# Mutating a nanobody against an Okeania DUF3630 protein

The starting design is a nanobody modelled across the strands and adjoining loops of a DUF3630 family protein from an unclassified Okeania. All structures and binding effects here are inferred by computation, not observed.

Target: MTQQQIATSPGLLEQLQELLQHPDFGFDVEIEQLTGATIYTFDTERSNFDLILESQSAILMQYYFIPSPDGEIDYWDVEFKKAHQIESVQKFLDLIK

Starting nanobody: QVQLQESGGGSVQAGGSLTLSCAASGYGAVILIMGWFRQAPGKENEGVAAIRIRGGSTTYADSVKGRFTISRDNAKDTVYLRMNSLKPEDTAIYYCASLALLLDTGTPHNYWGQGTQVTVSS

Predicted structure:
Amino acid sequence: MTQQQIATSPGLLEQLQELLQHPDFGFDVEIEQLTGATIYTFDTERSNFDLILESQSAILMQYYFIPSPDGEIDYWDVEFKKAHQIESVQKFLDLIK
Amino acid sequence: QVQLQESGGGSVQAGGSLTLSCAASGYGAVILIMGWFRQAPGKENEGVAAIRIRGGSTTYADSVKGRFTISRDNAKDTVYLRMNSLKPEDTAIYYCASLALLLDTGTPHNYWGQGTQVTVSS
């Protein structure tokens, strides 16, 4: 194997997708046609998330749209977004709590 | 590789309306957020509106709330800024902006259009 189902690490993306099919999640899901990426969109009280699954990667984009009664909108500040490489289901679960 | 093309700018009298559009194209990237900034002569860039492409949540500068509406066309990676009740203070170059995730690197990047002029005369 090099093999047949060999040196590939296929379990993470399948495990994430299996978890995300659970009906208690209010996920919005789309396949991005030009890239083939599967994108899960969901929100918590403090963050909006896009989980982007493509080939052999899982990236969780986290956005903080913090309203400011006194301030200007700052949509593009690095403090208001982060990209997390997801290496395990547990890391995903820890980030979305 | 994301390219942004604005259109729809022009001149209008105060109280009038305009709609700007921004078409995004590219490869190897997932568009996540699109929005608009503006810059009037002698002023700093001001964020105007943004939309999260999935989920559809929007945010607006206080100066345009109730007058401007951002929306998207899901099928075409195009966003629109409908501007109603225009004032001379809205005169500016309007820039489309995009946040995209590059799939090769797994990193987000900002992209900007060339700008389109909006002029509101009294």

Numbering is sequential along each chain. In CDR1, Val30, Leu32 and Ile33 cover target Ile39, Asp50, Met61, Tyr63 and Trp76. In CDR2, Arg52 forms salt bridges with target Asp43 and Asp50, and Arg54 with target Glu30. CDR3 lays three leucines against the target, while its Ala97 joins framework Phe37 against target Trp76. Each mutant is built on, and compared with, the best sequence so far, called the working design.

## Leu101Val

This mutant has valine in place of Leu101, which rests on target Ile52 and Ile59. Predicted binding is essentially unchanged, and the working design stays. Valine keeps target Ile52 and trades Ile59 for Met61, apparently an even hydrophobic exchange.

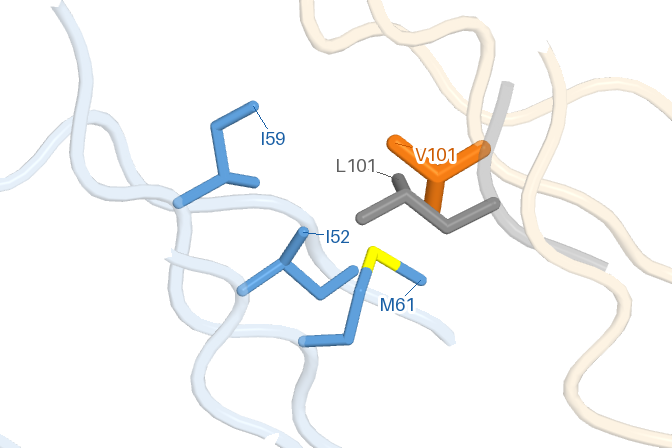
Leu101Val, with the old side chain gray, the new one orange, and target Ile52, Ile59 and Met61 blue. In every panel, a dashed line is a polar contact in that particular model; the text goes by what most predictions agree on, which may be fewer bonds.

## Ala50Ser, Arg52Tyr and Thr59Leu

CDR2 receives serine in place of Ala50, tyrosine in place of Arg52 and leucine in place of Thr59. Arg52 pairs with two target aspartates; the others graze target Tyr75. By the model, this mutant is far less likely to bind. No reliable pose emerges, so the lost salt bridges are only a plausible cause.

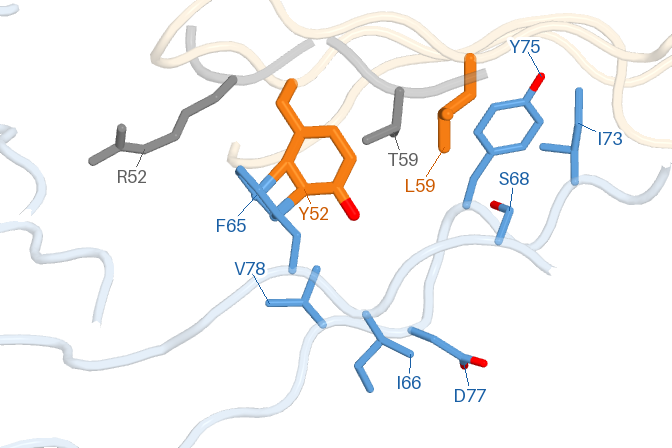
Arg52Tyr and Thr59Leu with target Phe65, Ile73 and Tyr75.

## Val30Ile, Leu101Val and Pro108Glu

Here isoleucine stands in place of Val30, valine in place of Leu101 and glutamate in place of Pro108. Val30 touches target Ile39, Leu101 meets target Ile52 and Ile59, and Pro108 skims target Met61 and Ala83. The modelled interface improves, and this becomes the working design.

In a shifted pose, Ile30 adds target Ile52 and Val101 adds target Met61. Glu108 lies against target Met61, Lys81 and Lys82 and hydrogen-bonds to the target's Ala83 backbone, while Arg54 switches to target Glu32. Fuller packing and the new bond may both help, but no mutation earns the credit alone.

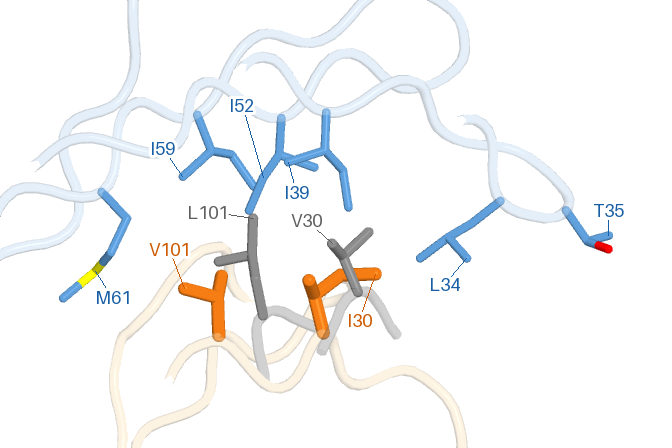
Val30Ile and Leu101Val with target Ile39, Ile52, Ile59 and Met61.

## Leu103Phe

CDR3 takes phenylalanine in place of Leu103, which only brushes target Ile52 and Glu54. Predicted binding is much weaker. The model cannot place the nanobody reliably; perhaps the rigid ring does not fit at this margin.

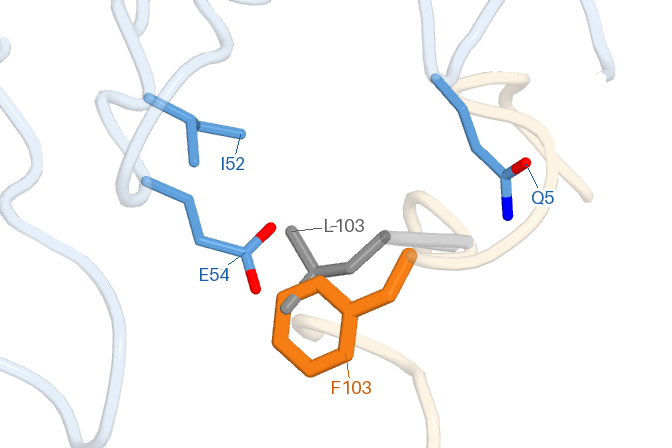
Leu103Phe with target Gln5, Ile52 and Glu54.

## Leu32Phe, Gly35Ser and Arg52Lys

The mutations are phenylalanine in place of Leu32, serine in place of Gly35 and lysine in place of Arg52. Leu32 covers target Asp50 and Met61, and Gly35 grazes target Trp76. Arg52 now pairs with target Asp43 and hydrogen-bonds to target Tyr63 and the Phe49 backbone. The modelled interface deteriorates sharply.

The pose moves, Phe32 adds target Ile52, and Ser35 has no lasting contact. Lys52 hydrogen-bonds to target Asn48 but loses all three of those polar links. Charge alone may not replace arginine's branched hydrogen-bonding group, though the other mutations could contribute.

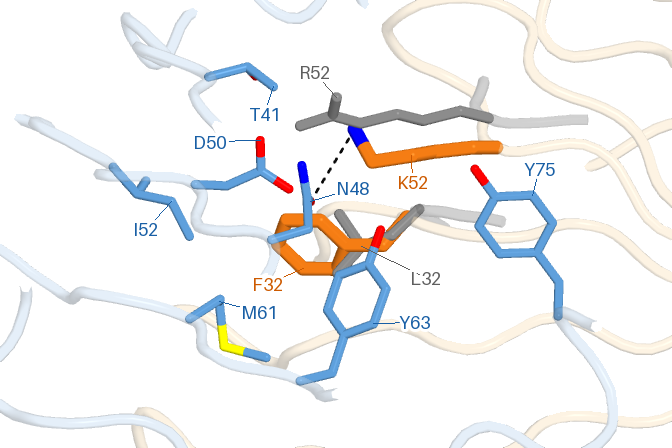
Arg52Lys and Leu32Phe with target Asn48, Asp50, Met61 and Tyr63.

## Ile30Tyr, Val101Ile and Gly106Leu

This mutant carries tyrosine in place of Ile30, isoleucine in place of Val101 and leucine in place of Gly106. Ile30 and Val101 cover the hydrophobic patch around target Ile52, and Gly106's backbone hydrogen-bonds to target Gln85. Predicted affinity is far lower.

Tyr30 trades target Ile39 for Leu34, Ile101 keeps only target Met61, and Leu106 meets target Ile59 but loses the hydrogen bond. The added bulk probably disturbs a close fit.

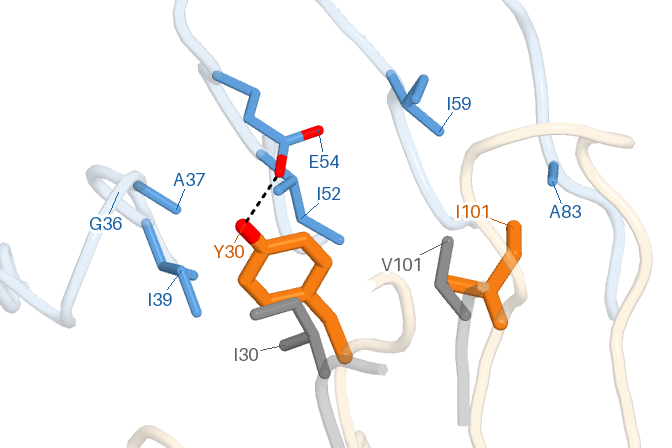
Ile30Tyr and Val101Ile with target Ile39, Ile52 and Ile59.

## Leu99Val and Leu103Lys

Valine goes in place of Leu99, which sits on target Met61 and Lys81, and lysine in place of Leu103, near target Ile52 and Glu54. The pair is predicted to weaken binding greatly. Without a dependable pose, contacts cannot explain why.

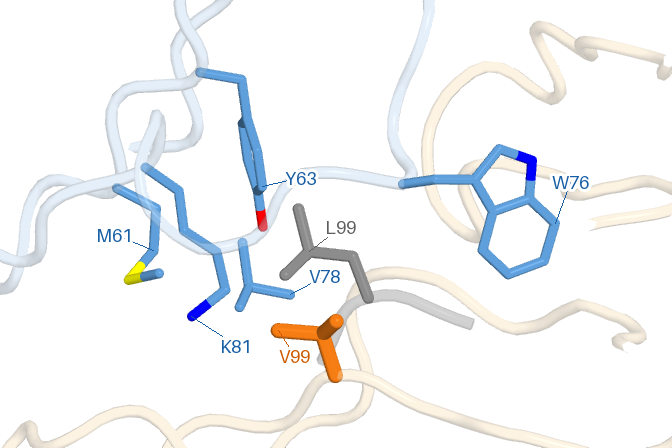
Leu99Val with target Met61, Tyr63 and Lys81.

## Gly28Asn

CDR1 takes asparagine in place of Gly28, which has no stable target contact. Predicted binding is weaker. Asn28 finds no partner either. Elsewhere Ile33 gains target Tyr75, but Ala50 and Thr59 lose target Phe65, and Val101 loses target Met61. The effect seems indirect, perhaps through loop shape.

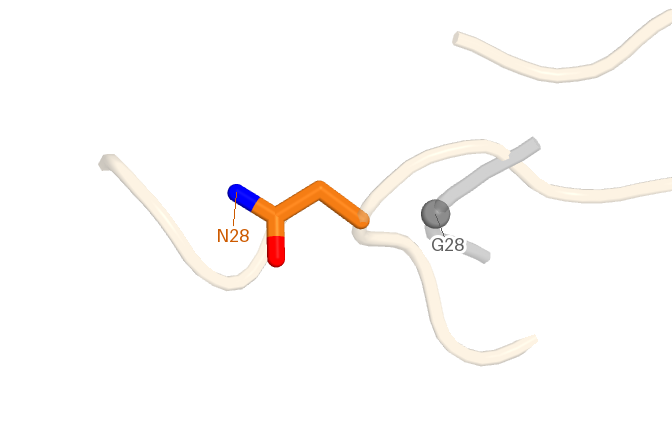
Gly28Asn, with no target residue near enough to draw.

## Arg52Ser and Leu99Pro

Serine in place of Arg52 accompanies proline in place of Leu99. The arginine bonds to target Asp43, Phe49 and Tyr63; the leucine touches target Met61 and Lys81. The model finds binding far less likely and offers no trustworthy pose. Serine probably lacks the reach, and proline may distort CDR3.

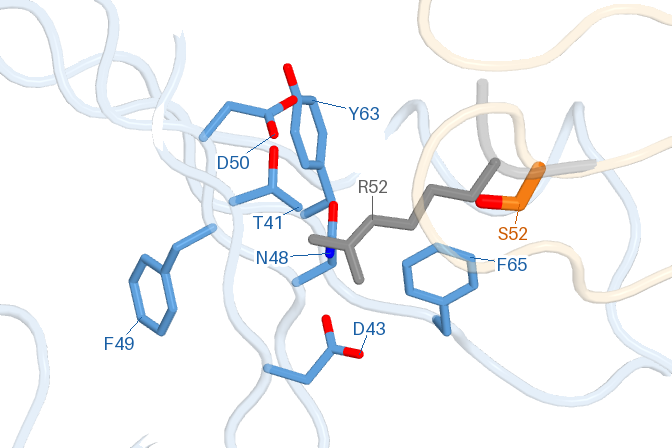
Arg52Ser with target Asp43, Phe49 and Tyr63.

## Arg52Gly

The sole mutation is glycine in place of Arg52, which besides its polar bonds leans on target Asn48, Tyr63 and Phe65. Predicted affinity is much lower. Gly52 holds no steady contact and the pose shifts, suggesting that the arginine anchors the nanobody.

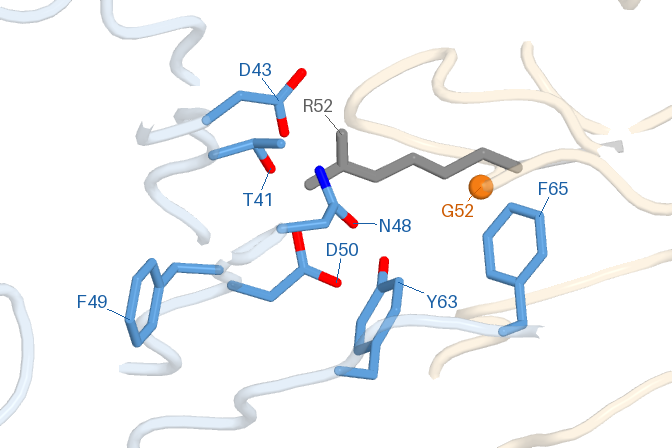
Arg52Gly with target Asp43, Asn48, Tyr63 and Phe65.

## Ile33Phe

This mutant puts phenylalanine in place of Ile33, which nestles among target Tyr63, Phe65 and Trp76. The modelled interface deteriorates severely. The pose changes, and Phe33 leaves all three for target Tyr75. This aromatic cluster seems to have room for a compact branched side chain but not another ring.

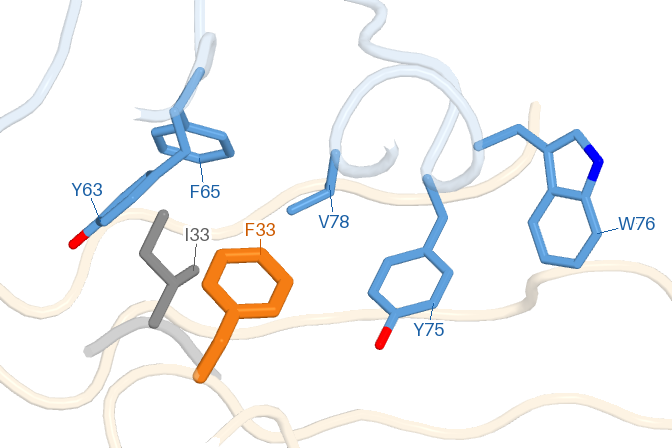
Ile33Phe with target Tyr63, Phe65, Tyr75 and Trp76.

## Gly28Asn and Ser57Leu

Asparagine in place of Gly28 returns, with leucine in place of Ser57 in CDR2. Gly28 has no steady partner, while Ser57 touches target Phe65. Predicted binding is stronger, and both mutations enter the working design.

Leu57 stays on target Phe65, and Asn28 remains unengaged. Ile33, Thr59 and Leu103 gain target Tyr75, Ile73 and Glu54, respectively. Since Asn28 alone is unfavorable, leucine likely supplies the gain by offering the ring more nonpolar surface.

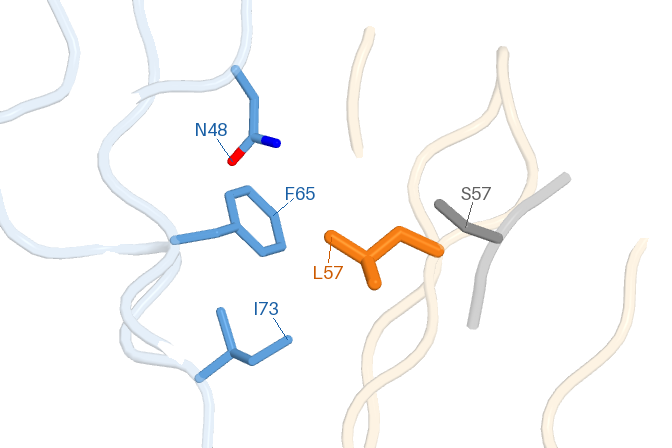
Ser57Leu with target Asn48, Phe65 and Ile73.

## Ile30Val and Leu57Gly

Valine goes in place of Ile30, which touches target Ile39 and Ile52, and glycine in place of Leu57, which covers target Phe65. Together they are predicted to weaken binding. Val30 keeps both partners, whereas Gly57 has none and Gly55 loses its backbone hydrogen bond to target Glu30. That points toward position 57 without isolating it.

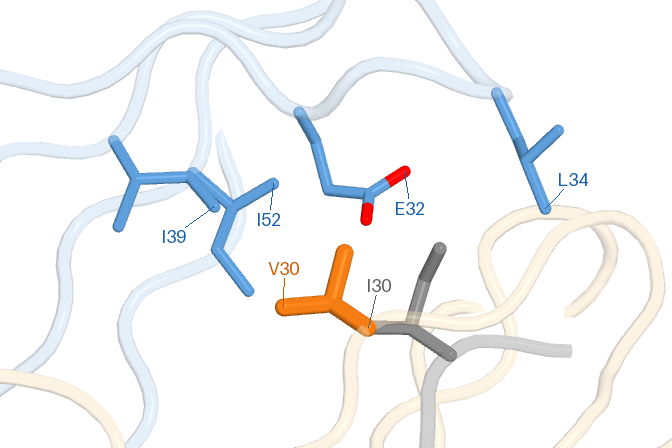
Ile30Val with target Ile39 and Ile52.

## Leu57Asp and Leu99Ala

Here aspartate is in place of Leu57, which meets target Phe65, and alanine in place of Leu99, which spans target Met61, Tyr63 and Lys81. Predicted affinity is lower. Both new residues only skim the target, and a new salt bridge from Glu108 to target Lys81 apparently cannot offset the lost packing.

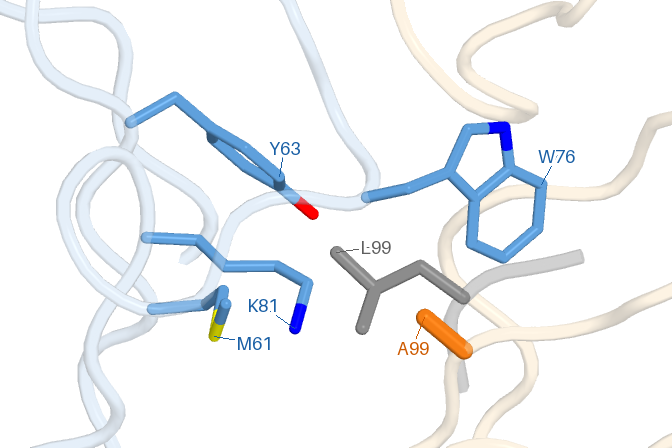
Leu99Ala with target Met61, Tyr63, Trp76 and Lys81.

## Glu108Asp

CDR3 takes aspartate in place of Glu108, which contacts target Met61, Lys81, Lys82 and the Ala83 backbone. The modelled interface improves, and the working design adopts the mutation. Asp108 keeps those contacts, adds packing against target Ala83 and forms a salt bridge with target Lys81. The shorter side chain probably positions the same charge better.

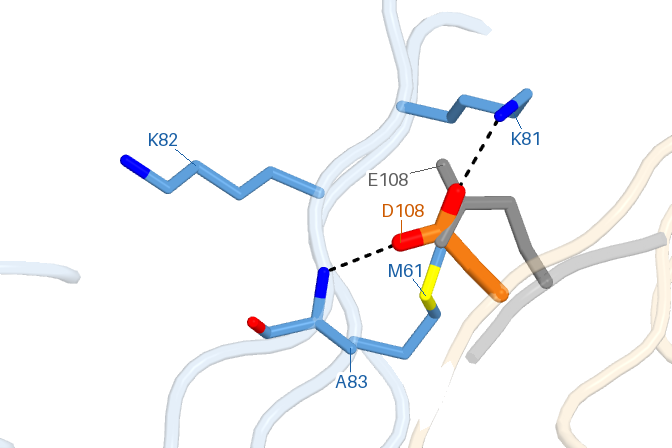
Glu108Asp with target Met61, Lys81, Lys82 and Ala83.

## Arg54Tyr, Ser98Arg and Gly106Thr

This mutant has tyrosine in place of Arg54, arginine in place of Ser98 and threonine in place of Gly106. Arg54 pairs with target Glu32, Ser98 grazes target Trp76, and Gly106 brushes target Ile59, Ala83 and Gln85. Predicted binding is far weaker.

Tyr54 still lies on the target strands but forms no salt bridge, the other two make no lasting contact, and Arg52 and Gly55 each lose a hydrogen bond. The missing charge at 54 is one possible cause among several.

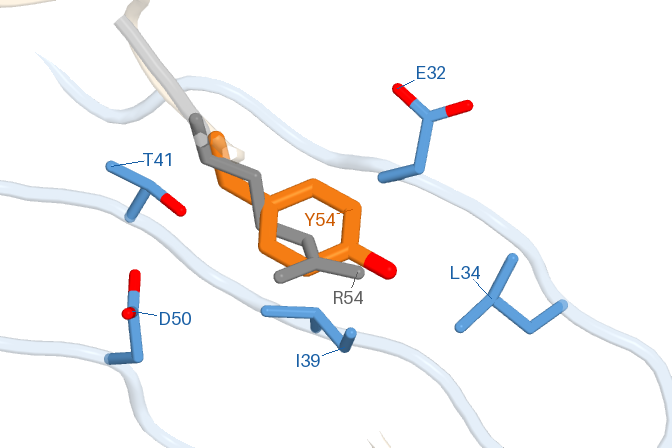
Arg54Tyr with target Glu32, Ile39 and Thr41.

## Arg52Asp and Asp108Glu

Aspartate in place of Arg52 comes with glutamate in place of Asp108. The old residues form salt bridges with target Asp43 and Lys81, respectively. By the model, this mutant is much less likely to bind. The pose shifts, both bridges vanish and Asp52 disengages, plausibly repelled by the target's aspartates.

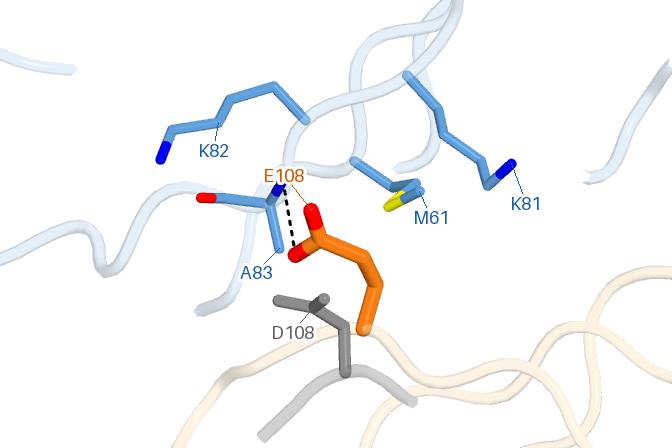
Asp108Glu with target Met61, Lys81, Lys82 and Ala83.

## The resulting design

The best design is the Glu108Asp mutant, which differs from the start by Asn28, Ile30, Leu57, Val101 and Asp108. Its predicted binding is far stronger than the start's, and its interface is modelled with confidence.

Final nanobody: QVQLQESGGGSVQAGGSLTLSCAASGYNAIILIMGWFRQAPGKENEGVAAIRIRGGLTTYADSVKGRFTISRDNAKDTVYLRMNSLKPEDTAIYYCASLAVLLDTGTDHNYWGQGTQVTVSS

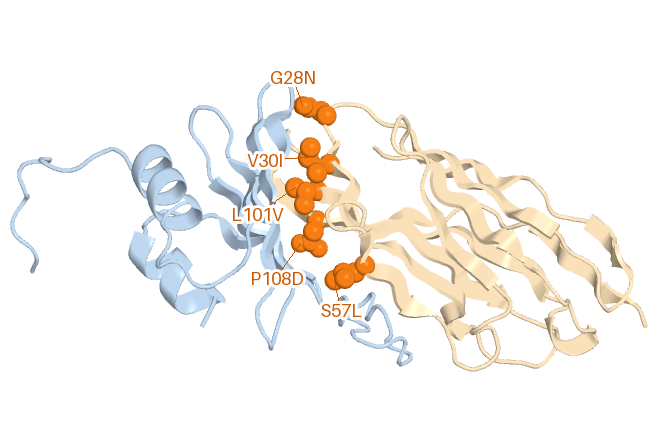
The final complex, with the target pale blue, the nanobody pale orange and side chains that differ from the start as orange spheres.

## What this target wants from a binder

The predictions favor hydrophobic packing flanked by well-placed charges. The clearest preference is for binder Arg52, which links target Asp43, Phe49 and Tyr63; every mutant lacking it fares far worse. Aspartate is favored over glutamate at binder position 108, opposite target Lys81. Arg54 facing target Glu32 also looks useful, although it is never changed alone.

For packing, the model favors medium aliphatic side chains: Ile33 in the target's aromatic cluster, Leu57 on target Phe65 and, less certainly, Leu99 on target Met61, with Ile30 and Val101 around target Ile52. Binder Phe37 and Ala97 cover target Trp76 but are untested.

The predictions argue against phenylalanine at binder positions 33 and 103. Combined mutants also caution against shrinking Leu57 or Leu99, or adding bulk at binder positions 30, 101 and 106 together.